The binder covered an exposed β-strand near the C-terminus of a YtkA-like domain-containing protein from Gammaproteobacteria, along with the sheet surface around it, where hydrophobic side chains lay among charged ones. All structures and binding effects described here were computed, and none was measured.

Target sequence: MHRAYLLILLILSQEALATKALSVTYSSSIEPIAINVMHEWVLTIQSIDGNPITHADIVVEGGMPEHNHGLPTVPKVTKNLGNGRYLLQGIRFHMSGFWEMKITVKIEGDEHVVMFPLEL

Starting 70-residue minibinder: QRRDEEEFRALFQLGRRLLRRLYRALRRRARRRGQRLRPQMYFTLSRNKKTGQYQYKFNLNYYYYYPAAQ

Predicted complex (target, then binder):
Amino acid sequence: MHRAYLLILLILSQEALATKALSVTYSSSIEPIAINVMHEWVLTIQSIDGNPITHADIVVEGGMPEHNHGLPTVPKVTKNLGNGRYLLQGIRFHMSGFWEMKITVKIEGDEHVVMFPLEL
Amino acid sequence: QRRDEEEFRALFQLGRRLLRRLYRALRRRARRRGQRLRPQMYFTLSRNKKTGQYQYKFNLNYYYYYPAAQ
């Protein structure tokens, strides 16, 4: 009986003491996203409470897992636009199909890895 | 001691596989019906480097739509 309580307490305390959750969203400079068009995204990074995260270190990787290759480009965050917004430049998807965009966000002592699936 | 880079990477790969399987199923349904899938689906794996605690978060929102005529 009390061992089940210990497991529940551990789960609850882990969530209560866990890394602050982030909201990471993107807005593409082209809509819909078209094949072989160089474009950019604006990333918006906020705490779950809606407070902007203005000092994030961001790394982006993209690829097609079914074709075992990455993007033909090297997308990078080139500007901190303020208010939790970051300019991600150098995006070009050269093939139709299923893509994964992996965004790693580092904030002081926390690391967040966000994965966006895309069907193009 | 059981919280190393390999464990974090393994958790990421698990989330990636689960999300991909769901996405492909939804895409197959859309294709059969002449629809397109607009996914608002993603996951976040978070780690506090000082405590080693992990958090998973999945957003599984999506909708179907018909592509516009030319």

The binder's second strand paired with target Glu111, Val113 and Met115, while its helix lay across the neighbouring sheet face. Each round was compared with the reference, the best design up to that point. Residues belong to the binder unless identified as the target's.

## Round 1

With p.Tyr23Pro/p.Arg38Ala, the binder was predicted to hold the target far less firmly, and no reliable complex emerged. Helical Tyr23 had rested against target Phe98, Pro117, Leu118 and Glu119, hydrogen-bonding to the Glu119 backbone. Proline cannot replace that ring and tends to break helices. Alanine also removed the charge with which Arg38, in the first strand, had bridged to target Glu31.

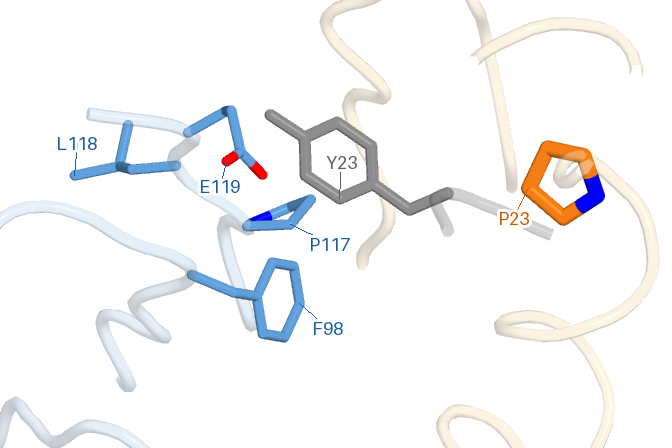
Close-up of p.Tyr23Pro laid onto the earlier pose, with the old side chain gray, the new one orange and target Phe98, Pro117, Leu118 and Glu119 blue. Dashes in these pictures mark polar contacts in a single prediction; the discussion ignores those that don't recur across predictions.

## Round 2

The p.Arg16Leu/p.Ser46Pro variant was expected to bind much more weakly than the reference, and its position on the target was uncertain. Helical Arg16 had formed a salt bridge with target Glu100, which leucine cannot make. Ser46 had hydrogen-bonded to target His112 from the pairing strand, where proline probably distorted the backbone.

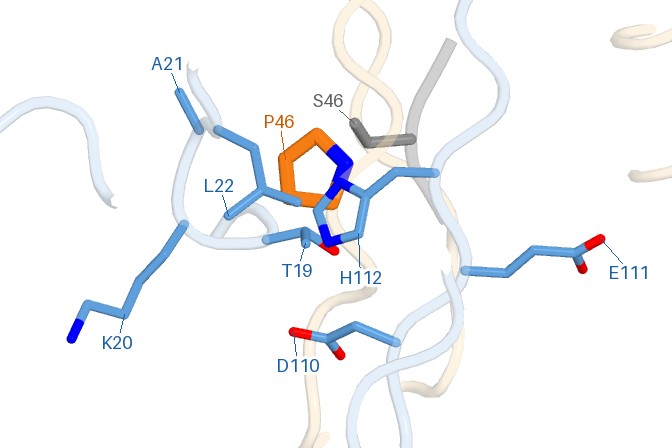
p.Ser46Pro laid onto the earlier pose, near target Asp110, Glu111 and His112.

## Round 3

When p.Phe12Val/p.Leu19Ile/p.Tyr42Trp/p.Arg47Leu was modelled, the complex was destabilized. Val12 touched target Val113 but, unlike phenylalanine, did not reach target Lys102 or Met115. Leu47 kept the backbone pairing with target Glu111 but gave up the salt bridge, and neighbouring Asn48 and Lys49 lost hydrogen bonds. Ile19 and Trp42 retained their predecessors' partners, making positions 12 and 47 the likelier causes.

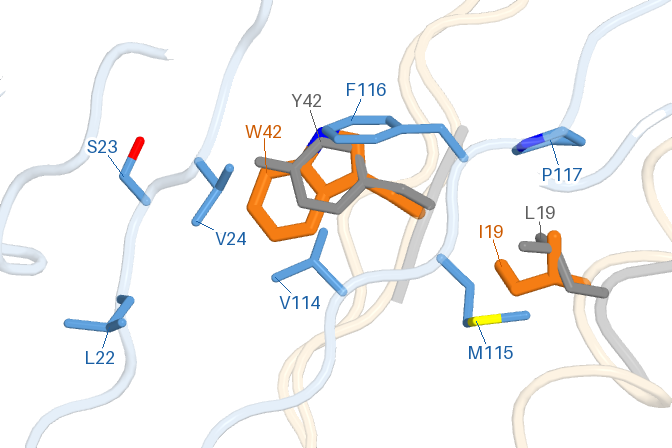
p.Tyr42Trp and p.Leu19Ile beside target Val114, Phe116 and Pro117.

## Round 4

The predicted outcome of p.Arg16Phe/p.Leu45Ile/p.Arg47Leu/p.Lys50Glu was a large loss of target engagement, with no dependable binding mode. The arginines that had paired with target Glu100 and Glu111 both became hydrophobic, a plausible mismatch for these acidic sites. The edits at strand residue Leu45, backbone-bonded to target Val113, and at the peripheral loop residue Lys50 could not be judged separately.

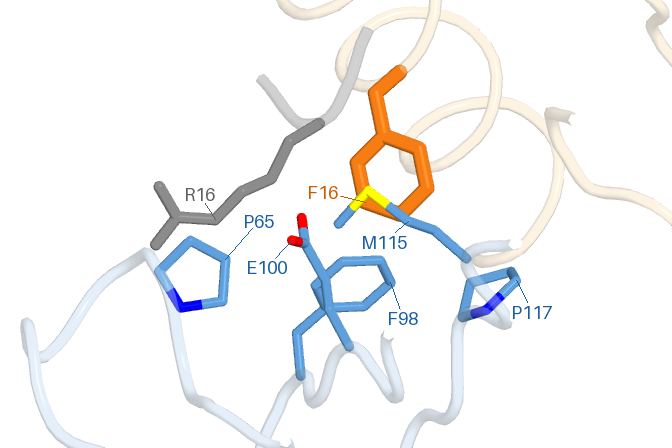
p.Arg16Phe near target Phe98, Glu100 and Met115.

## Round 5

With p.Leu19Arg/p.Arg20Gln/p.Tyr23Leu/p.Gln53His, the modelled binder held the target much less firmly and could not be placed with confidence. Leu19, Arg20 and Tyr23 had together covered target Pro117 and Phe98. Introducing a charge at position 19 and shortening the other side chains may have spoiled that hydrophobic fit. Gln53, in the third strand, had only grazed the target.

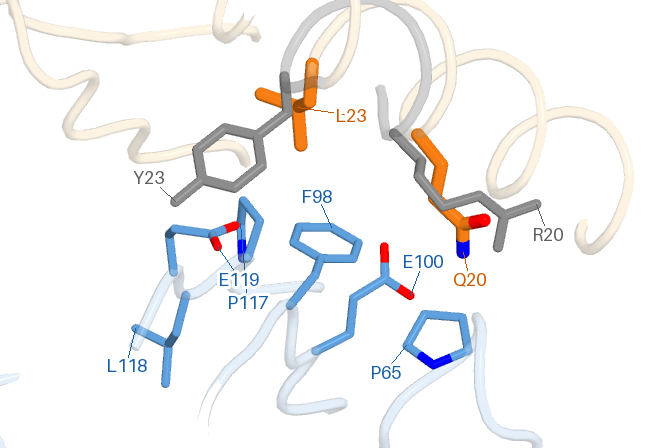
p.Tyr23Leu and p.Arg20Gln near target Phe98, Pro117 and Glu119.

## Round 6

For p.Arg27Val/p.Met41Ser, binding was expected to be stronger than the reference's. Helical Val27 still lay against target Glu119, and loop residue Ser41 settled against target Phe116, which methionine had only brushed. The binder shifted, forming salt bridges from Arg20 to target Glu66 and from Arg24 to target Glu119, while Phe8 and Phe12 left target Val113. The smaller side chains may have allowed this reseating. This variant became the reference.

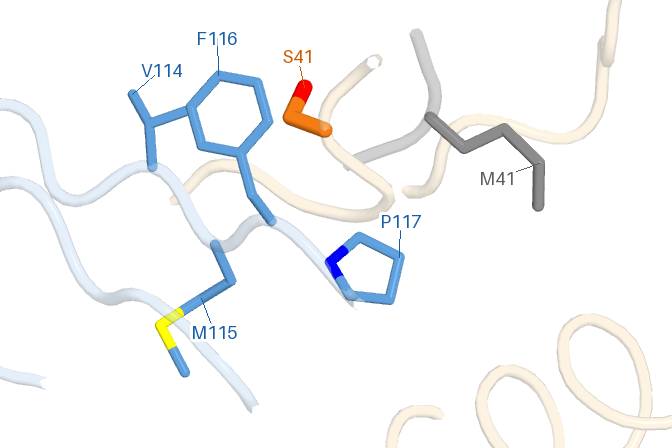
p.Met41Ser near target Phe116, with the old binder laid onto the new pose.

## Round 7

Modelling p.Phe43Met/p.Lys57Arg gave a stabilized complex. In the pairing strand, Met43 preserved both the backbone bonding and the packing with target Met115, perhaps fitting it more readily than a rigid ring. In the third strand, Arg57 lay against target Ala21, whereas lysine had scarcely reached the target. Neither edit could be credited alone, and both were carried forward.

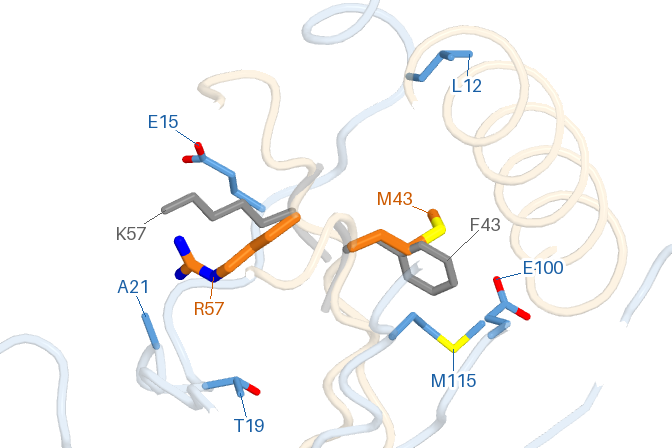
p.Phe43Met and p.Lys57Arg with target Met115, Glu100 and Ala21.

## Round 8

The computed result of p.Arg3Glu/p.Phe12Leu was a large loss of engagement. Position 3 had no stable contact in either form. Leu12 packed against target Val113 and Met115, more than Phe12 did in this reference, but the binder moved, separating Pro39 from target Tyr26 and Ser41 from target Phe116. The local contacts did not explain so large a decline.

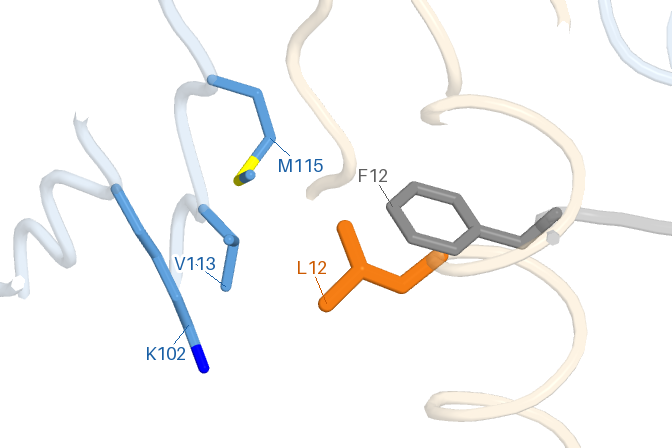
p.Phe12Leu beside target Lys102, Val113 and Met115.

## Round 9

With p.Arg20Leu/p.Arg36Tyr/p.Tyr42Lys/p.Lys49Gln, the predicted hold on the target was far weaker. In this reference, Tyr42 had lain among target Phe98, Glu100, Met115 and Pro117 and hydrogen-bonded to Glu100. Lys42 instead met target Val24, Val114 and Phe116 in a shifted complex. Leu20 gave up the salt bridge to target Glu66, and Gln49 the backbone bond to target Gly109. New contacts, including a hydrogen bond from Tyr36 to target Glu31, apparently did not compensate.

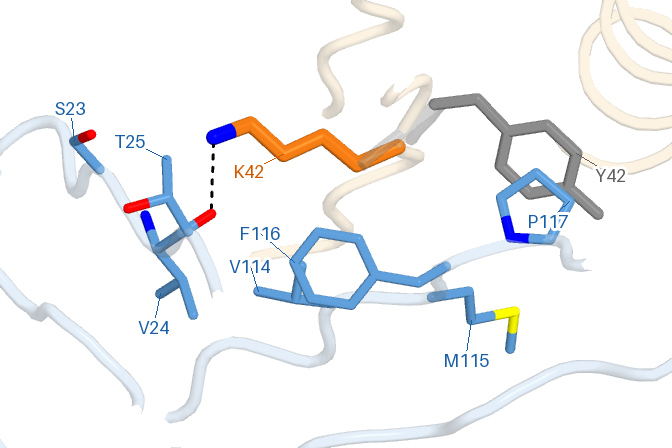
p.Tyr42Lys near target Val24, Val114 and Phe116.

## Round 10

The p.Glu6Ala/p.Pro39Ser/p.Thr44Val/p.Gln53Glu variant was expected to bind more strongly than the reference. Val44 packed against target His112 and Val114, which threonine had only skimmed. Exchanging a hydroxyl for a methyl keeps a strand-favouring shape and plausibly suited this surface. Phe8 and Phe12 also returned to target Val113. Ser39 loosened from target Tyr26, while Ala6 and Glu53 made little or no contact. All four edits entered the reference, their separate effects unresolved.

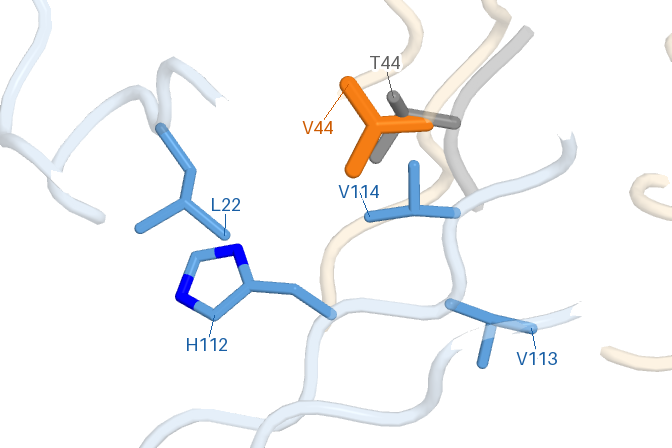
p.Thr44Val beside target His112 and Val114.

## Round 11

When p.Ala6Glu/p.Phe12Gln/p.Met43Phe/p.Arg57Lys was modelled, the complex became less stable. Polar Gln12 kept target Val113 but lost Phe12's reach to target Lys102 and Met115. Lys57 lacked the hydrogen bond that Arg57 by then made to the backbone of target Leu22. Either loss could have mattered. Phe43 kept methionine's contacts, and position 6 stayed out of the interface.

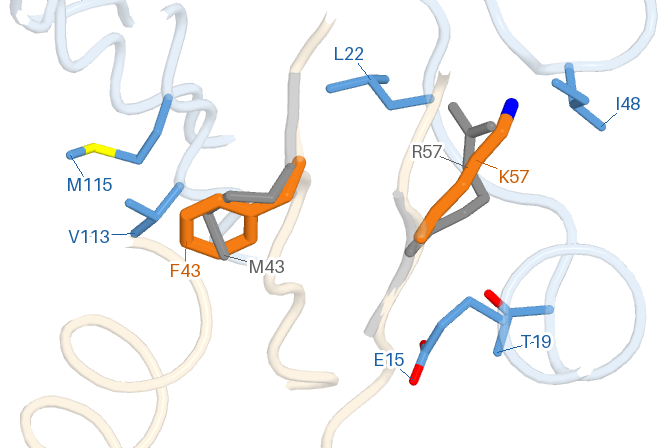
p.Met43Phe and p.Arg57Lys near target Met115 and Leu22, with the old binder laid onto the new pose.

## Round 12

For p.Arg16His/p.Arg57Ser, the prediction was a loss of engagement. His16 still touched target Glu100 and Met115, but a hydrogen bond replaced the salt bridge, as expected of a shorter, mostly neutral side chain. Ser57 no longer bonded to the backbone of target Leu22. Arginine's length and charged tip probably helped at one or both sites.

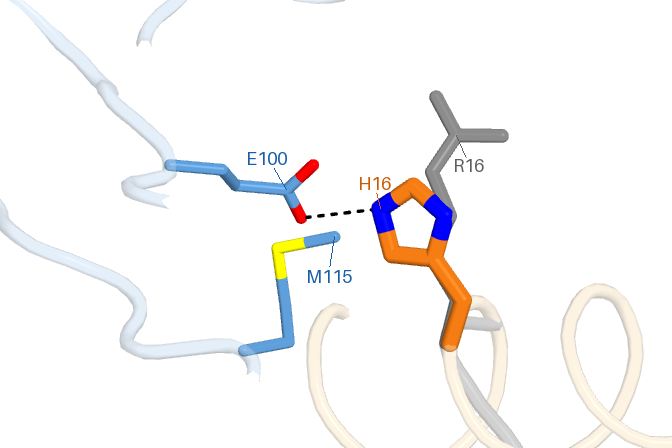
p.Arg16His beside target Glu100 and Met115, with the old binder laid onto the new pose.

## Round 13

With p.Phe12Leu/p.Asn48Ser, the binder was predicted to hold the target about as firmly as the reference, which was retained. Leu12 kept only target Val113, but Leu19 gained target Met115, possibly offsetting the missing ring. Ser48 lost asparagine's hydrogen bond to target Asp110. Neither Phe12 nor that bond appeared indispensable here.

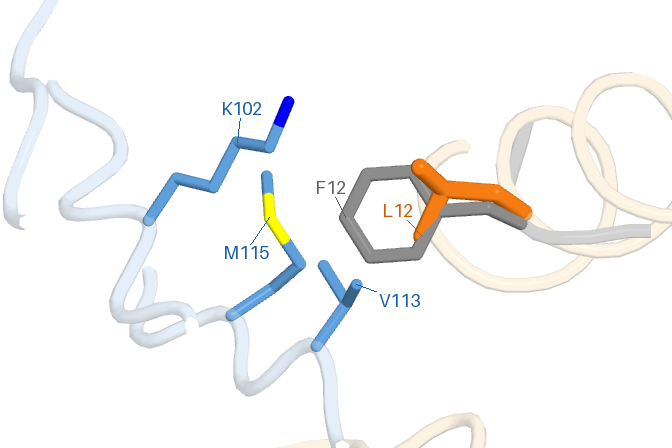
p.Phe12Leu with target Lys102, Val113 and Met115.

## Round 14

Binding of the p.Phe8Lys/p.Arg16His variant was expected to be weaker than the reference's. Lysine abandoned the hydrophobic contact of Phe8 with target Val113. His16 again offered target Glu100 a hydrogen bond without a salt bridge, and this time also left target Met115. The binder shifted, parting Phe12 from target Val113 and Leu19 from target Pro117, which suggested a less securely seated helix.

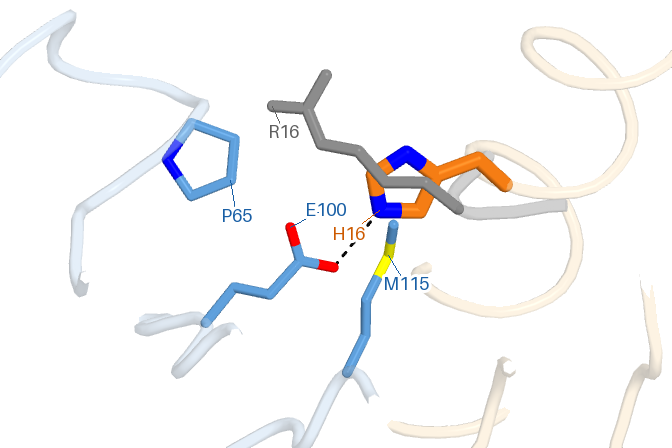
p.Arg16His near target Pro65, Glu100 and Met115.

## Round 15

In the model of p.Phe12Leu/p.Gln55Glu, the complex was strongly destabilized. Glu55, in the third strand, gained a salt bridge to target Lys20, but the binder moved and Leu12 had no lasting contact. Phe8 and Leu19 also lost their packing on target Val113 and Pro117. Since Leu12 had been tolerated in round 13, Glu55 or the combination may have favoured the poorer arrangement.

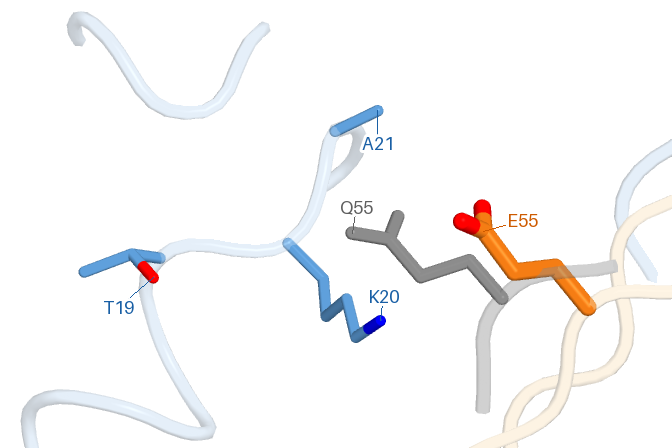
p.Gln55Glu beside target Thr19, Lys20 and Ala21.

## Round 16

The computed effect of p.Phe12Lys/p.Ser41Ile/p.Asn48Ser/p.Glu53Gln was a loss of engagement. Lys12 still touched target Val113 but brought a positive charge close to target Lys102, where the phenylalanine ring had packed. Repulsion was a plausible cause, although Val44 also lost target His112. Ser48 retained the hydrogen bond to target Asp110 this time, and positions 41 and 53 stayed marginal.

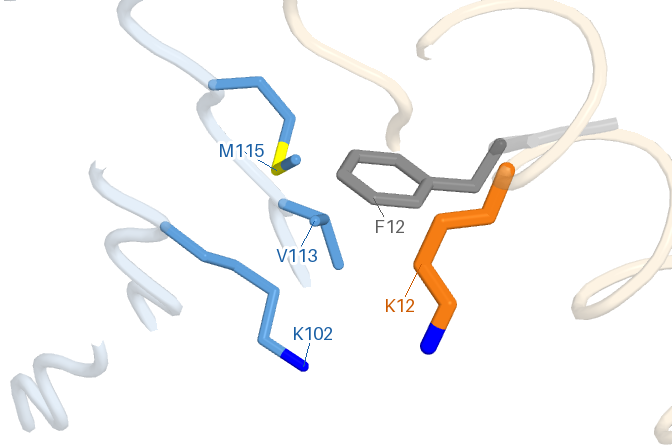
p.Phe12Lys near target Lys102, Val113 and Met115.

## Round 17

With p.Arg24Gln/p.Gln40Arg/p.Met43Arg/p.Arg57Met, the binder was predicted to hold the target far less firmly. Arg43 added a salt bridge to target Glu100, but Gln24 traded the bridge to target Glu66 for a hydrogen bond to target Glu119. Arg40 and Met57 lost hydrogen bonds to the backbones of target Tyr26 and Leu22, respectively, and Tyr23 lost its own to target Glu119. These dispersed losses probably outweighed the new charge pair.

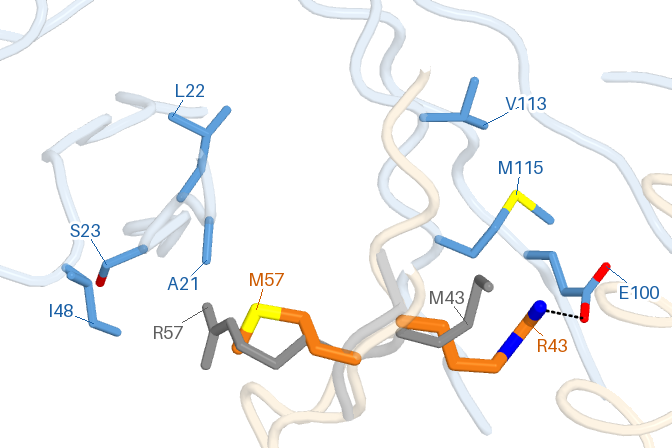
p.Met43Arg and p.Arg57Met with target Glu100, Met115, Ala21 and Leu22.

## Round 18

For p.Arg38Lys/p.Ser39Asn, weaker binding than the reference's was expected. Lys38 formed a salt bridge with target Glu31, which arginine had hardly touched in this reference, and position 39 remained at the fringe of target Tyr26. Farther away, Tyr23 left target Phe98, Arg47 lost its bridge to target Glu111, and Asn48 its bond to target Asp110. These losses may explain the result, though their link to the edits was unclear.

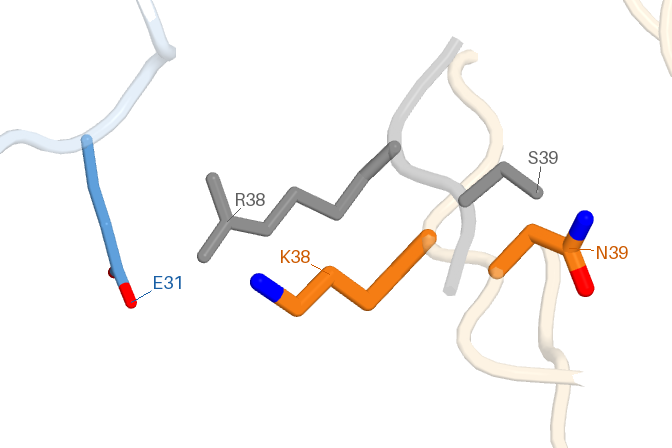
p.Arg38Lys and p.Ser39Asn near target Glu31.

## Round 19

When p.Leu19Met/p.Arg47Tyr was modelled, the complex was greatly destabilized. Met19 did not maintain leucine's contact with target Pro117. Tyr47 preserved the backbone pairing with target Glu111 but, being uncharged, could not form the salt bridge. The binder shifted, and Phe8 and Phe12 came away from target Val113, consistent with weakened anchoring of both helix and strand.

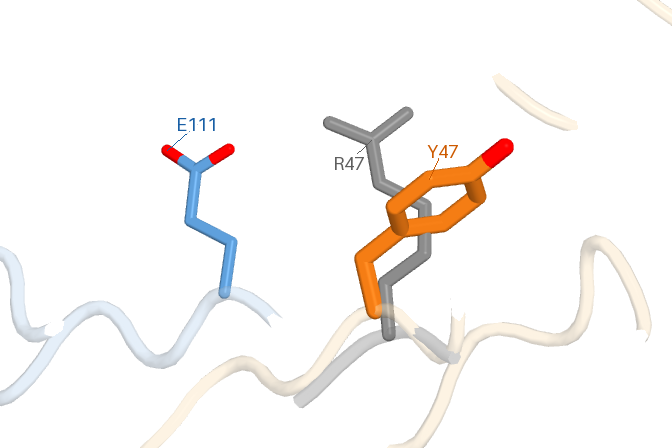
p.Arg47Tyr beside target Glu111.

## The design and its target

The best design was that of round 10, which combined p.Glu6Ala/p.Arg27Val/p.Pro39Ser/p.Met41Ser/p.Phe43Met/p.Thr44Val/p.Gln53Glu/p.Lys57Arg. It was predicted to bind far better than the starting design, through a confidently modelled interface.

Final sequence: QRRDEAEFRALFQLGRRLLRRLYRALVRRARRRGQRLRSQSYMVLSRNKKTGEYQYRFNLNYYYYYPAAQ

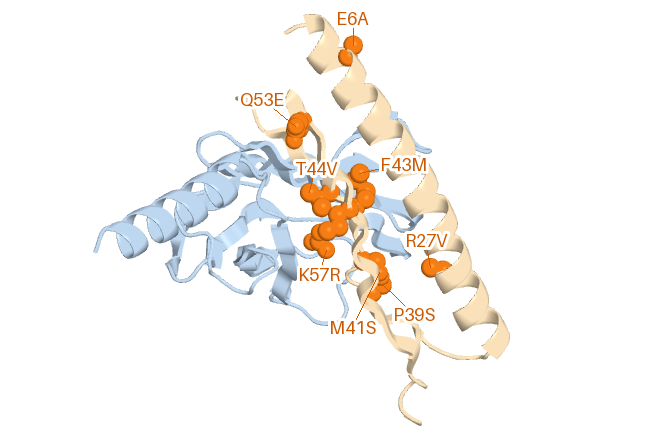
The whole final complex, with the target pale blue, the binder pale orange and side chains that differ from the start as orange spheres.

Because every round combined edits, preferences at single positions remained inferences. The predictions favoured an unbroken strand at positions 43 to 47, paired with target Met115, Val113 and Glu111. Nonpolar Met43 suited target Met115, Val44 suited target His112 and Val114, and Ser46 supplied a hydrogen bond to target His112. On the helix, they favoured hydrophobic Phe8 and Phe12 over target Val113, Leu19 against target Pro117, and aromatic Tyr23 across target Phe98 and Pro117. Leucine at position 12 was tolerated in only one setting.

Around this core, the models favoured arginine at positions 16, 24 and 47, facing target Glu100, Glu66 and Glu111. They also favoured side chains able to hydrogen-bond to the target's backbone: Gln40 to Tyr26, Tyr42 to Val24 and Arg57 to Leu22. They disfavoured variants with proline in the helix or pairing strand, charge at the helix's hydrophobic contacts, particularly beside target Lys102, or new salt bridges gained at the expense of established contacts.